Recognition of a CrpP-related protein by a helical minibinder

A protein surface that mixes hydrocarbon with charged groups poses a problem of balance, because a partner must cover the nonpolar parts without stripping water from charges it cannot pair. The site considered here, on a CrpP-related protein from Alcaligenes xylosoxydans xylosoxydans, presented such a mixture across helices and loops to a 68-residue minibinder.

Target sequence, possibly one domain of the protein: MEDAPRYLGYRAAARGQLLESCPFMRPDKLPTRTGENLTEWRKKVEAWEQGWHDCVNERPRVAPLSTVPADKTQGKAASH

Starting binder sequence: MSAREAMYRRAAEEIAREVIERFPDLSEEERRILEENPEILILYGIEQGLPVEEAARAVIEAIRAMRQ

Predicted starting complex, target first:
Amino acid sequence: MEDAPRYLGYRAAARGQLLESCPFMRPDKLPTRTGENLTEWRKKVEAWEQGWHDCVNERPRVAPLSTVPADKTQGKAASH
Amino acid sequence: MSAREAMYRRAAEEIAREVIERFPDLSEEERRILEENPEILILYGIEQGLPVEEAARAVIEAIRAMRQ
């Protein structure tokens, strides 16, 4: 299942789509139409937004390693 | 206004418009309050964990109580 809101936002940014293109903001996806409560809807929008920003932040503007997997200092070494 | 705020406000305006259509008993002033402050429905519903219909009913009842 690849429809998780965060992943969709990441893909949208990778395709060059604007933040305002969030599909959960479309009239047919709004909670007035879907019947979901507002908290659930807000979480999906925020997750999509986070994925969108994740993609933009990976673009080669920011120093943190963006492409090559250098397993060092990834912050997950605390298994000890 | 940031793109995030514009996106949120646009959704709030659409939700308010549909609520106004679903509650035909609204006075003109009540409709104007919702149209001018569409975020109230989202903020209240998120804070209370409500479906849209319940949030709308509660907000409308609160507006009516203030008019009495």

All structures and binding outcomes described here came from prediction rather than measurement. Each design was made from, and compared with, the best one up to that point, called the parent sequence.

1. The first design carried A6R+I15M+I46V. In binder helix 1, Ala6 had no steady target contact and Ile15 lay against target Pro31 and Thr32. Ile46, in helix 3, rested on target Leu38 and Arg42 and made a backbone hydrogen bond to Thr39. Given these replacements, predicted binding rose, and the design became the parent sequence. Arg6 formed a salt bridge with target Glu20, Met15 additionally reached target Leu30, Leu38 and Trp41, and Val46 kept the old contacts. The backbone of binder Gly49 also bonded to target Asn37. Both the ion pair and the wider nonpolar coverage by flexible methionine may have helped.

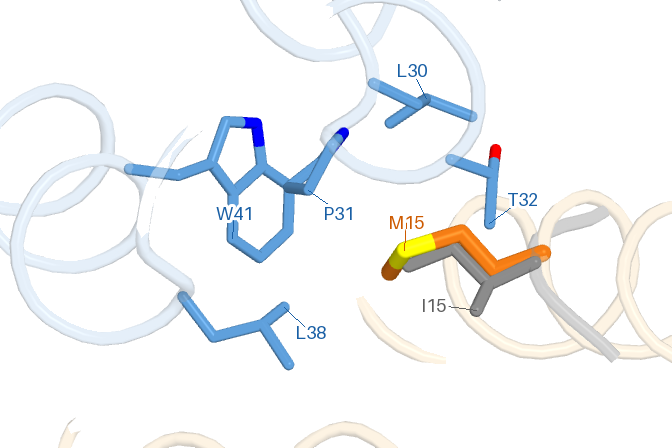
I15M is shown with target Leu30, Pro31, Thr32, Leu38 and Trp41, with the old side chain gray, the new one orange and target residues blue. The close-ups each come from a single predicted structure, whose polar contacts are dashed; some don't hold up in repeat predictions, and the text doesn't count them.

2. A11L+M15V+P51N altered binder Ala11, which sat against target Met25 and Trp41, the broadly engaged Met15, and loop residue Pro51, which grazed target Gly35, Glu36 and Asn37. With these on the binder, computed binding was far down from the parent sequence. No reliable bound arrangement emerged. Leucine may have crowded a space suited to alanine, or valine fallen short of the surface methionine covered.

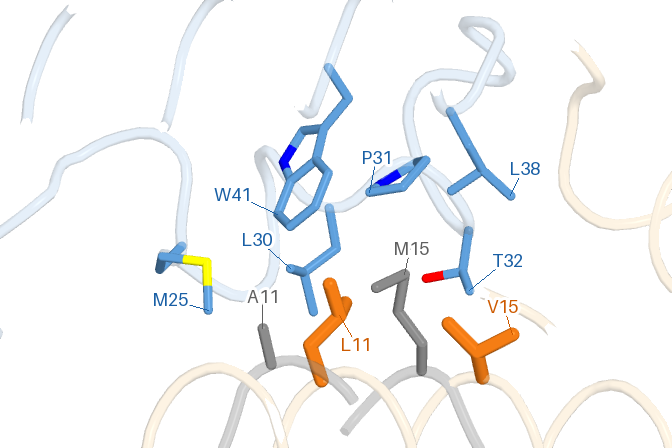
M15V and A11L are shown with target Met25, Leu30, Pro31, Thr32, Leu38 and Trp41.

3. E47K+E53D changed glutamates in binder helices 3 and 4, neither in steady contact with the target. The pair left predicted affinity about as it was and was not retained. Neither new side chain engaged the target, which probably explained why even a charge reversal mattered little.

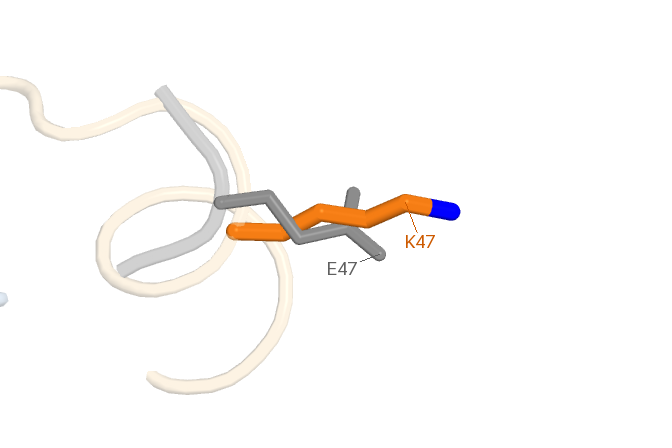
E47K is shown, with no target residue near enough to draw.

4. M1P+P51N replaced the binder's first residue, which had no steady target partner, and the proline skimming target Gly35 to Asn37. The model estimated that this boosted binding, and both replacements were carried forward. Pro1 stayed free of the target, Asn51 extended its light touch to target Leu38, and binder Gly49 lost its bond to Asn37. These contacts did not explain the gain, but the result made P51N an unlikely cause of the loss in design 2.

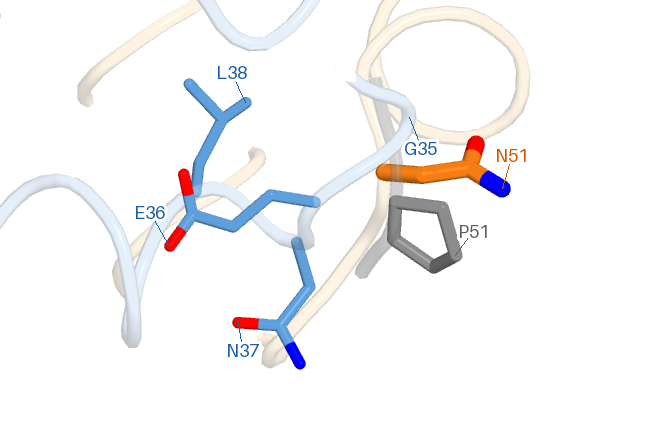
P51N is shown with target Gly35, Glu36, Asn37 and Leu38.

5. E14M+M15K+I42M+V52L involved binder Glu14, lying on target Pro27 and Leu30, and Met15, on the adjoining nonpolar patch. It also changed binder Ile42, against target Trp41, and Val52, against target Pro31, Thr32 and Leu38. The variant's modelled affinity decreased greatly relative to the parent sequence, and the binder could not be placed with confidence. Burying a lysine charge among nonpolar groups was a plausible cause, although it was not tested alone.

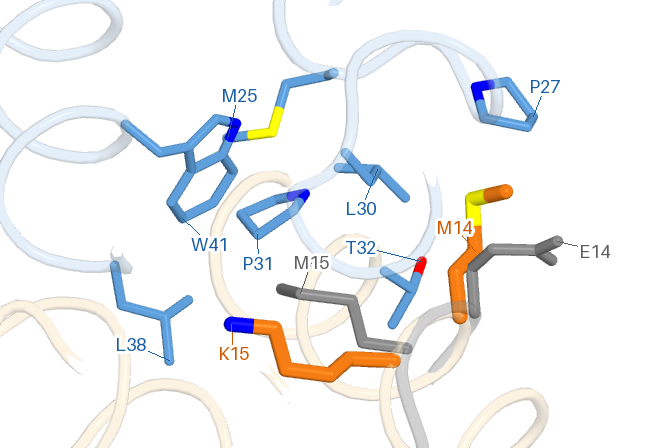
M15K and E14M, laid onto the earlier design's pose, are shown with target Met25, Pro27, Leu30, Pro31, Thr32, Leu38 and Trp41.

6. R6P+V46I+L50Y+V52A replaced the binder's partner for target Glu20 and residues around target Leu38: Val46 and Val52 pressed against it, while Leu50 bonded to it backbone to backbone. Predicted binding dropped steeply. Pro6 lost the salt bridge, Ala52 no longer reached Leu38, and binder Tyr8 lost a hydrogen bond to target Arg42, whereas Ile46 and Tyr50 preserved the earlier contacts. Proline, which lacks an amide hydrogen, may also have disturbed helix 1.

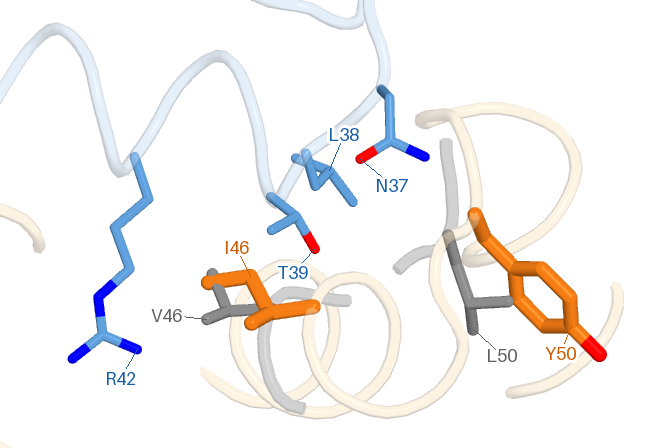
V46I and L50Y are shown with target Asn37, Leu38, Thr39 and Arg42.

7. I40D+A58G affected positions in binder helices 3 and 4 that had no lasting target contact. Computed binding was essentially flat against the parent sequence, which was kept. The new residues also lay clear of the target. Binder Tyr8 lost its hydrogen bond and packing with target Arg42, suggesting that this particular pairing was dispensable.

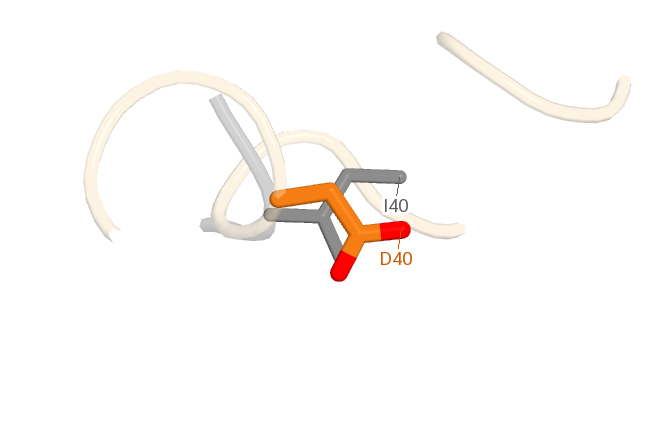
I40D is shown, with no target residue within drawing range.

8. In Y8A+L41W+V46E+L50H, the outgoing Tyr8 of binder helix 1 had spanned target Met25, Trp41, Arg42, Val45 and Glu49. Binder Leu41 had only brushed target Leu38, which Val46 and Leu50 held more closely. The set severely weakened predicted affinity and gave no dependable complex. Loss of the broad aromatic ring, or a carboxylate placed beside Leu38, could have contributed, but the effects could not be separated.

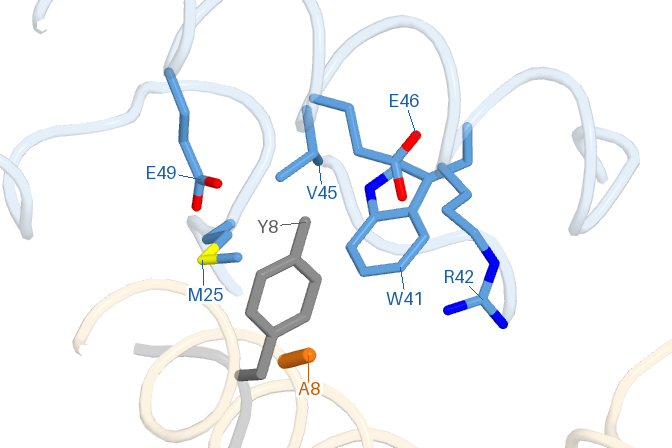
Y8A is shown with target Met25, Trp41, Arg42, Val45, Glu46 and Glu49.

9. E14A+G49D+N51T shortened binder Glu14, which lay on target Pro27 and Leu30. In the binder loop it changed Gly49, lightly touching target Asn37 and Thr39, and Asn51, skimming target Gly35 to Leu38. By the model's estimate, binding diminished. Asp49 gained hydrogen bonds to Asn37 and Thr39 and Thr51 behaved like its predecessor, but Ala14 scarcely reached Leu30. New polar bonds must compete with water, and may not have repaid the lost packing or the loss of glycine's backbone freedom.

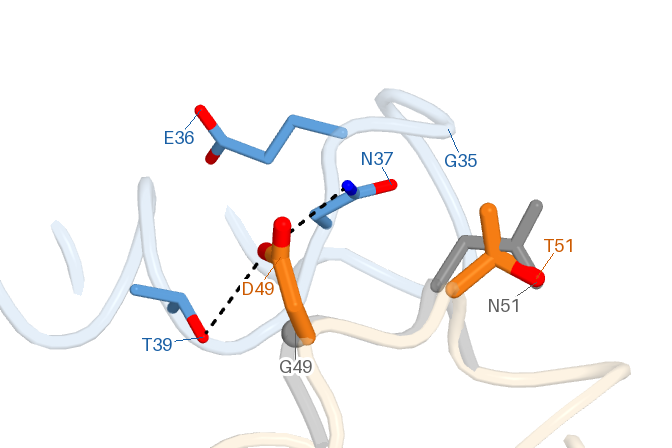
N51T and G49D are shown with target Gly35, Glu36, Asn37 and Thr39, the old binder laid onto the new pose.

10. I40D+E53D combined replacements from designs 7 and 3, at binder positions without steady target partners. Expected affinity roughly matched that of the parent sequence, which stayed in place. Neither aspartate found a partner, consistent with tolerant positions outside the interface.

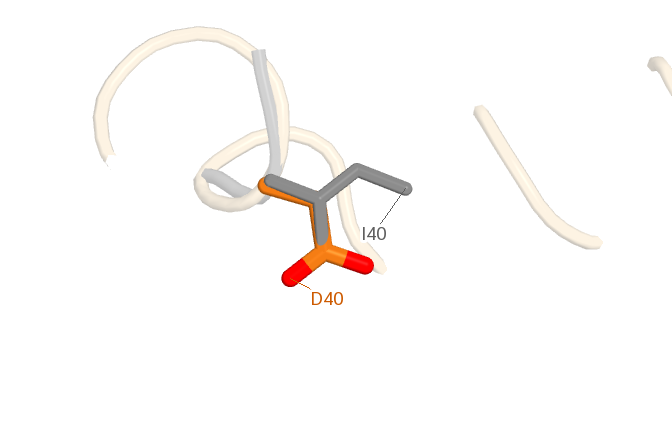
I40D is shown, with no target residue close enough to appear.

11. A3T+E18D+V46R+L50V changed binder Ala3, against target Glu20, and Glu18, which hydrogen-bonded to target Thr32 and paired with Arg33, together with Val46 and Leu50 at target Leu38. Given these replacements, predicted binding fell sharply. Thr3 kept its contact and Asp18 its polar bonds. Arg46, however, gave up valine's packing and backbone bond and sat near target Arg42, while Val50 lost the backbone bond to Leu38. Charge repulsion and a loosened loop were the likely faults.

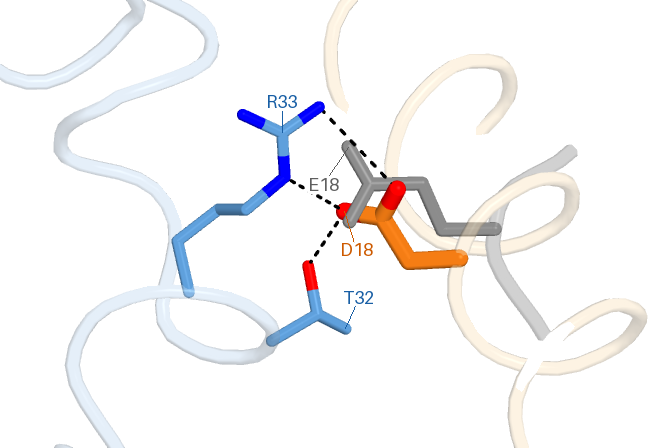
E18D is shown with target Thr32 and Arg33.

12. R22K+L43E replaced residues in binder helices 1 and 3, neither steadily touching the target in the parent sequence. With this pair, modelled binding was down. Lys22 just grazed target Thr32 and Glu43 made no steady contact, so the contacts offered no clear explanation.

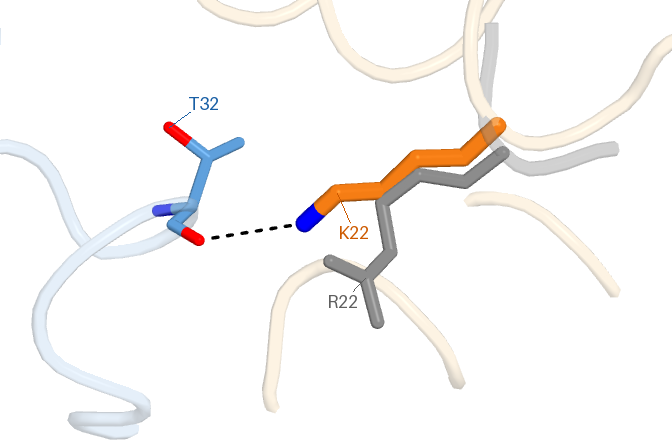
R22K is shown with target Thr32.

13. L43E+A62K+R67L joined the same helix 3 replacement to two in binder helix 4, all at positions lacking steady target contact. The combination improved predicted affinity and became the parent sequence. None of the new residues engaged the target, leaving the gain unexplained by contacts. The comparison did point toward R22K as the likelier liability in design 12.

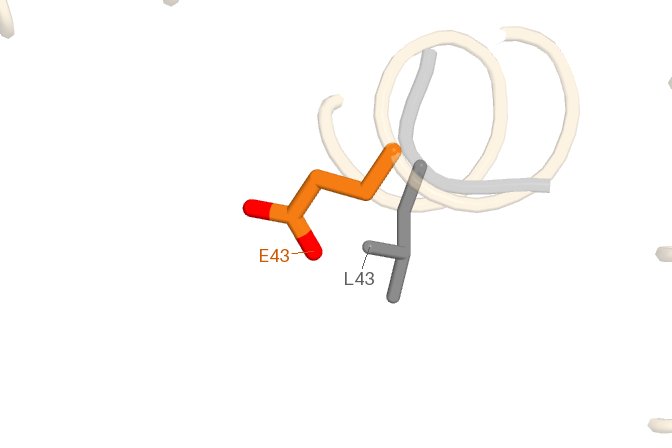
L43E is shown, with no target residue near enough to draw.

14. A16V+I40D+E47K+V52I changed three binder positions without target partners, along with Val52, which lay on target Pro31, Thr32 and Leu38. The model estimated stronger binding, and all four were carried forward. Ile52 touched only Thr32, and binder Met15 and Tyr8 lost contact with target Leu38 and Trp41, respectively. In exchange, binder Glu43 formed a salt bridge with target Arg42, Tyr8 hydrogen-bonded to target Glu49, and Gly49 regained its backbone bond to target Asn37. A small shift in seating may have improved polar pairing, though no single replacement could be credited.

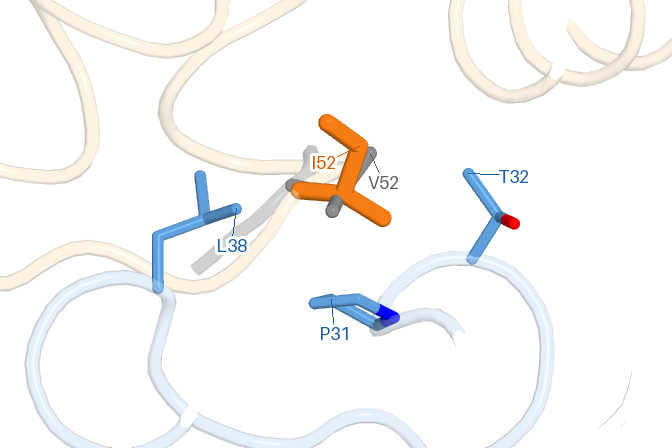
V52I is shown with target Pro31, Thr32 and Leu38.

15. M15F+E18R+R22H ran along one face of binder helix 1. Met15 covered target Leu30, Pro31, Thr32 and Trp41, Glu18 engaged target Thr32 and Arg33, and Arg22 now bonded to the backbone of Thr32. The variant's computed affinity decreased greatly relative to the parent sequence. Phe15 kept methionine's contacts and added target Leu38, but Arg18 lost the salt bridge and hydrogen bond, and His22 disengaged. The lost polar bonds probably outweighed any added packing.

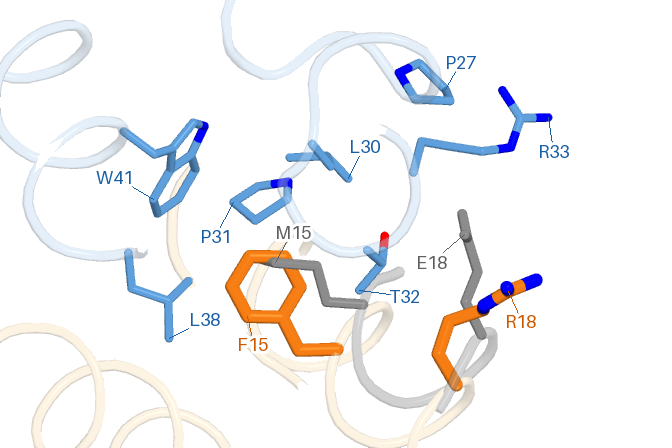
M15F and E18R are shown with target Pro27, Leu30, Pro31, Thr32, Arg33, Leu38 and Trp41.

16. A11F+E18Q enlarged the binder alanine facing target Met25 and Trp41 and neutralized the partner of target Arg33. Predicted binding dropped far below that of the parent sequence. Phe11 touched only Met25, Gln18 kept the hydrogen bond to target Thr32 but not the ion pair, and binder Arg6 parted from target Glu20. The ring may have wedged the helix outward, compounding the loss of charge.

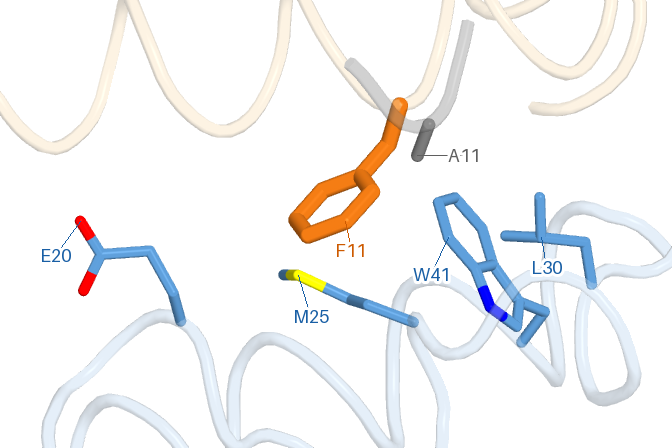
A11F is shown with target Glu20, Met25, Leu30 and Trp41.

17. R4G+Y8R+E18Q again neutralized binder Glu18. It also replaced binder Arg4, paired with target Glu46 and Glu49, and Tyr8, spread over target Met25, Arg42, Val45 and Glu49. With these on the binder, expected binding was heavily down. Gly4 only brushed target Leu19 and Glu49, Arg8 paired with Glu49 but lacked the ring's packing, and Gln18 again lost Arg33. The new salt bridge apparently could not make up for these losses.

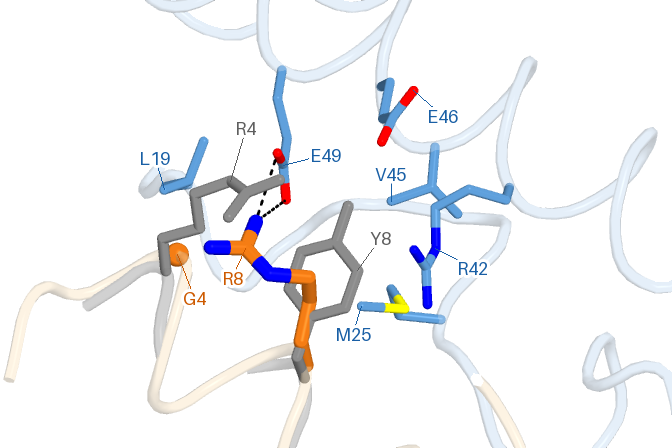
Y8R and R4G are shown with target Leu19, Met25, Arg42, Val45, Glu46 and Glu49.

Design 14 was the best overall, with a confidently modelled interface and predicted binding far better than at the start. It carried M1P+A6R+I15M+A16V+I40D+L43E+I46V+E47K+P51N+V52I+A62K+R67L.

Final binder sequence: PSARERMYRRAAEEMVREVIERFPDLSEEERRILEENPEDLIEYGVKQGLNIEEAARAVIEKIRAMLQ

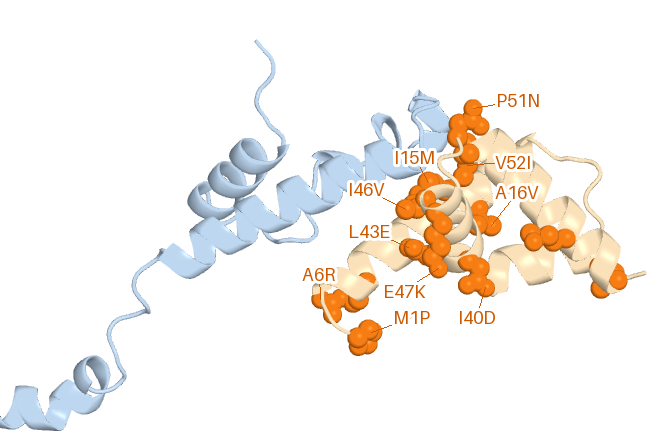
The whole final complex is shown with the target pale blue, the binder pale orange and the side chains that differ from the start as orange spheres.

The predictions favored a nonpolar center bordered by matched charges, although replacements always came in groups and individual preferences remained inferences. Binder helix 1 carried most of the interface. At its center, the favored side chains were an aromatic Tyr8 over target Met25 and Val45, a small Ala11 against target Met25 and Trp41, and a flexible, nonpolar Met15 across target Leu30, Pro31 and Trp41, with Glu14 long enough to lie on Leu30. At one end, binder Arg4 and Arg6 met target glutamates. At the other, an acidic residue at binder position 18 met target Arg33, and Arg22 reached the backbone of target Thr32.

Beyond that helix, the predictions favored binder Glu43 opposite target Arg42, compact aliphatic residues at binder positions 46 and 52, and a Gly49–Leu50 loop whose backbone bonded to target Asn37 and Leu38. Binder positions 40, 47 and 53 tolerated change. The features to avoid, judged by the designs predicted to bind less well, were proline within helix 1, bulk at position 11, charge at 15 or 46, and loss of the ring at 8, the negative charge at 18 or the flanking arginines.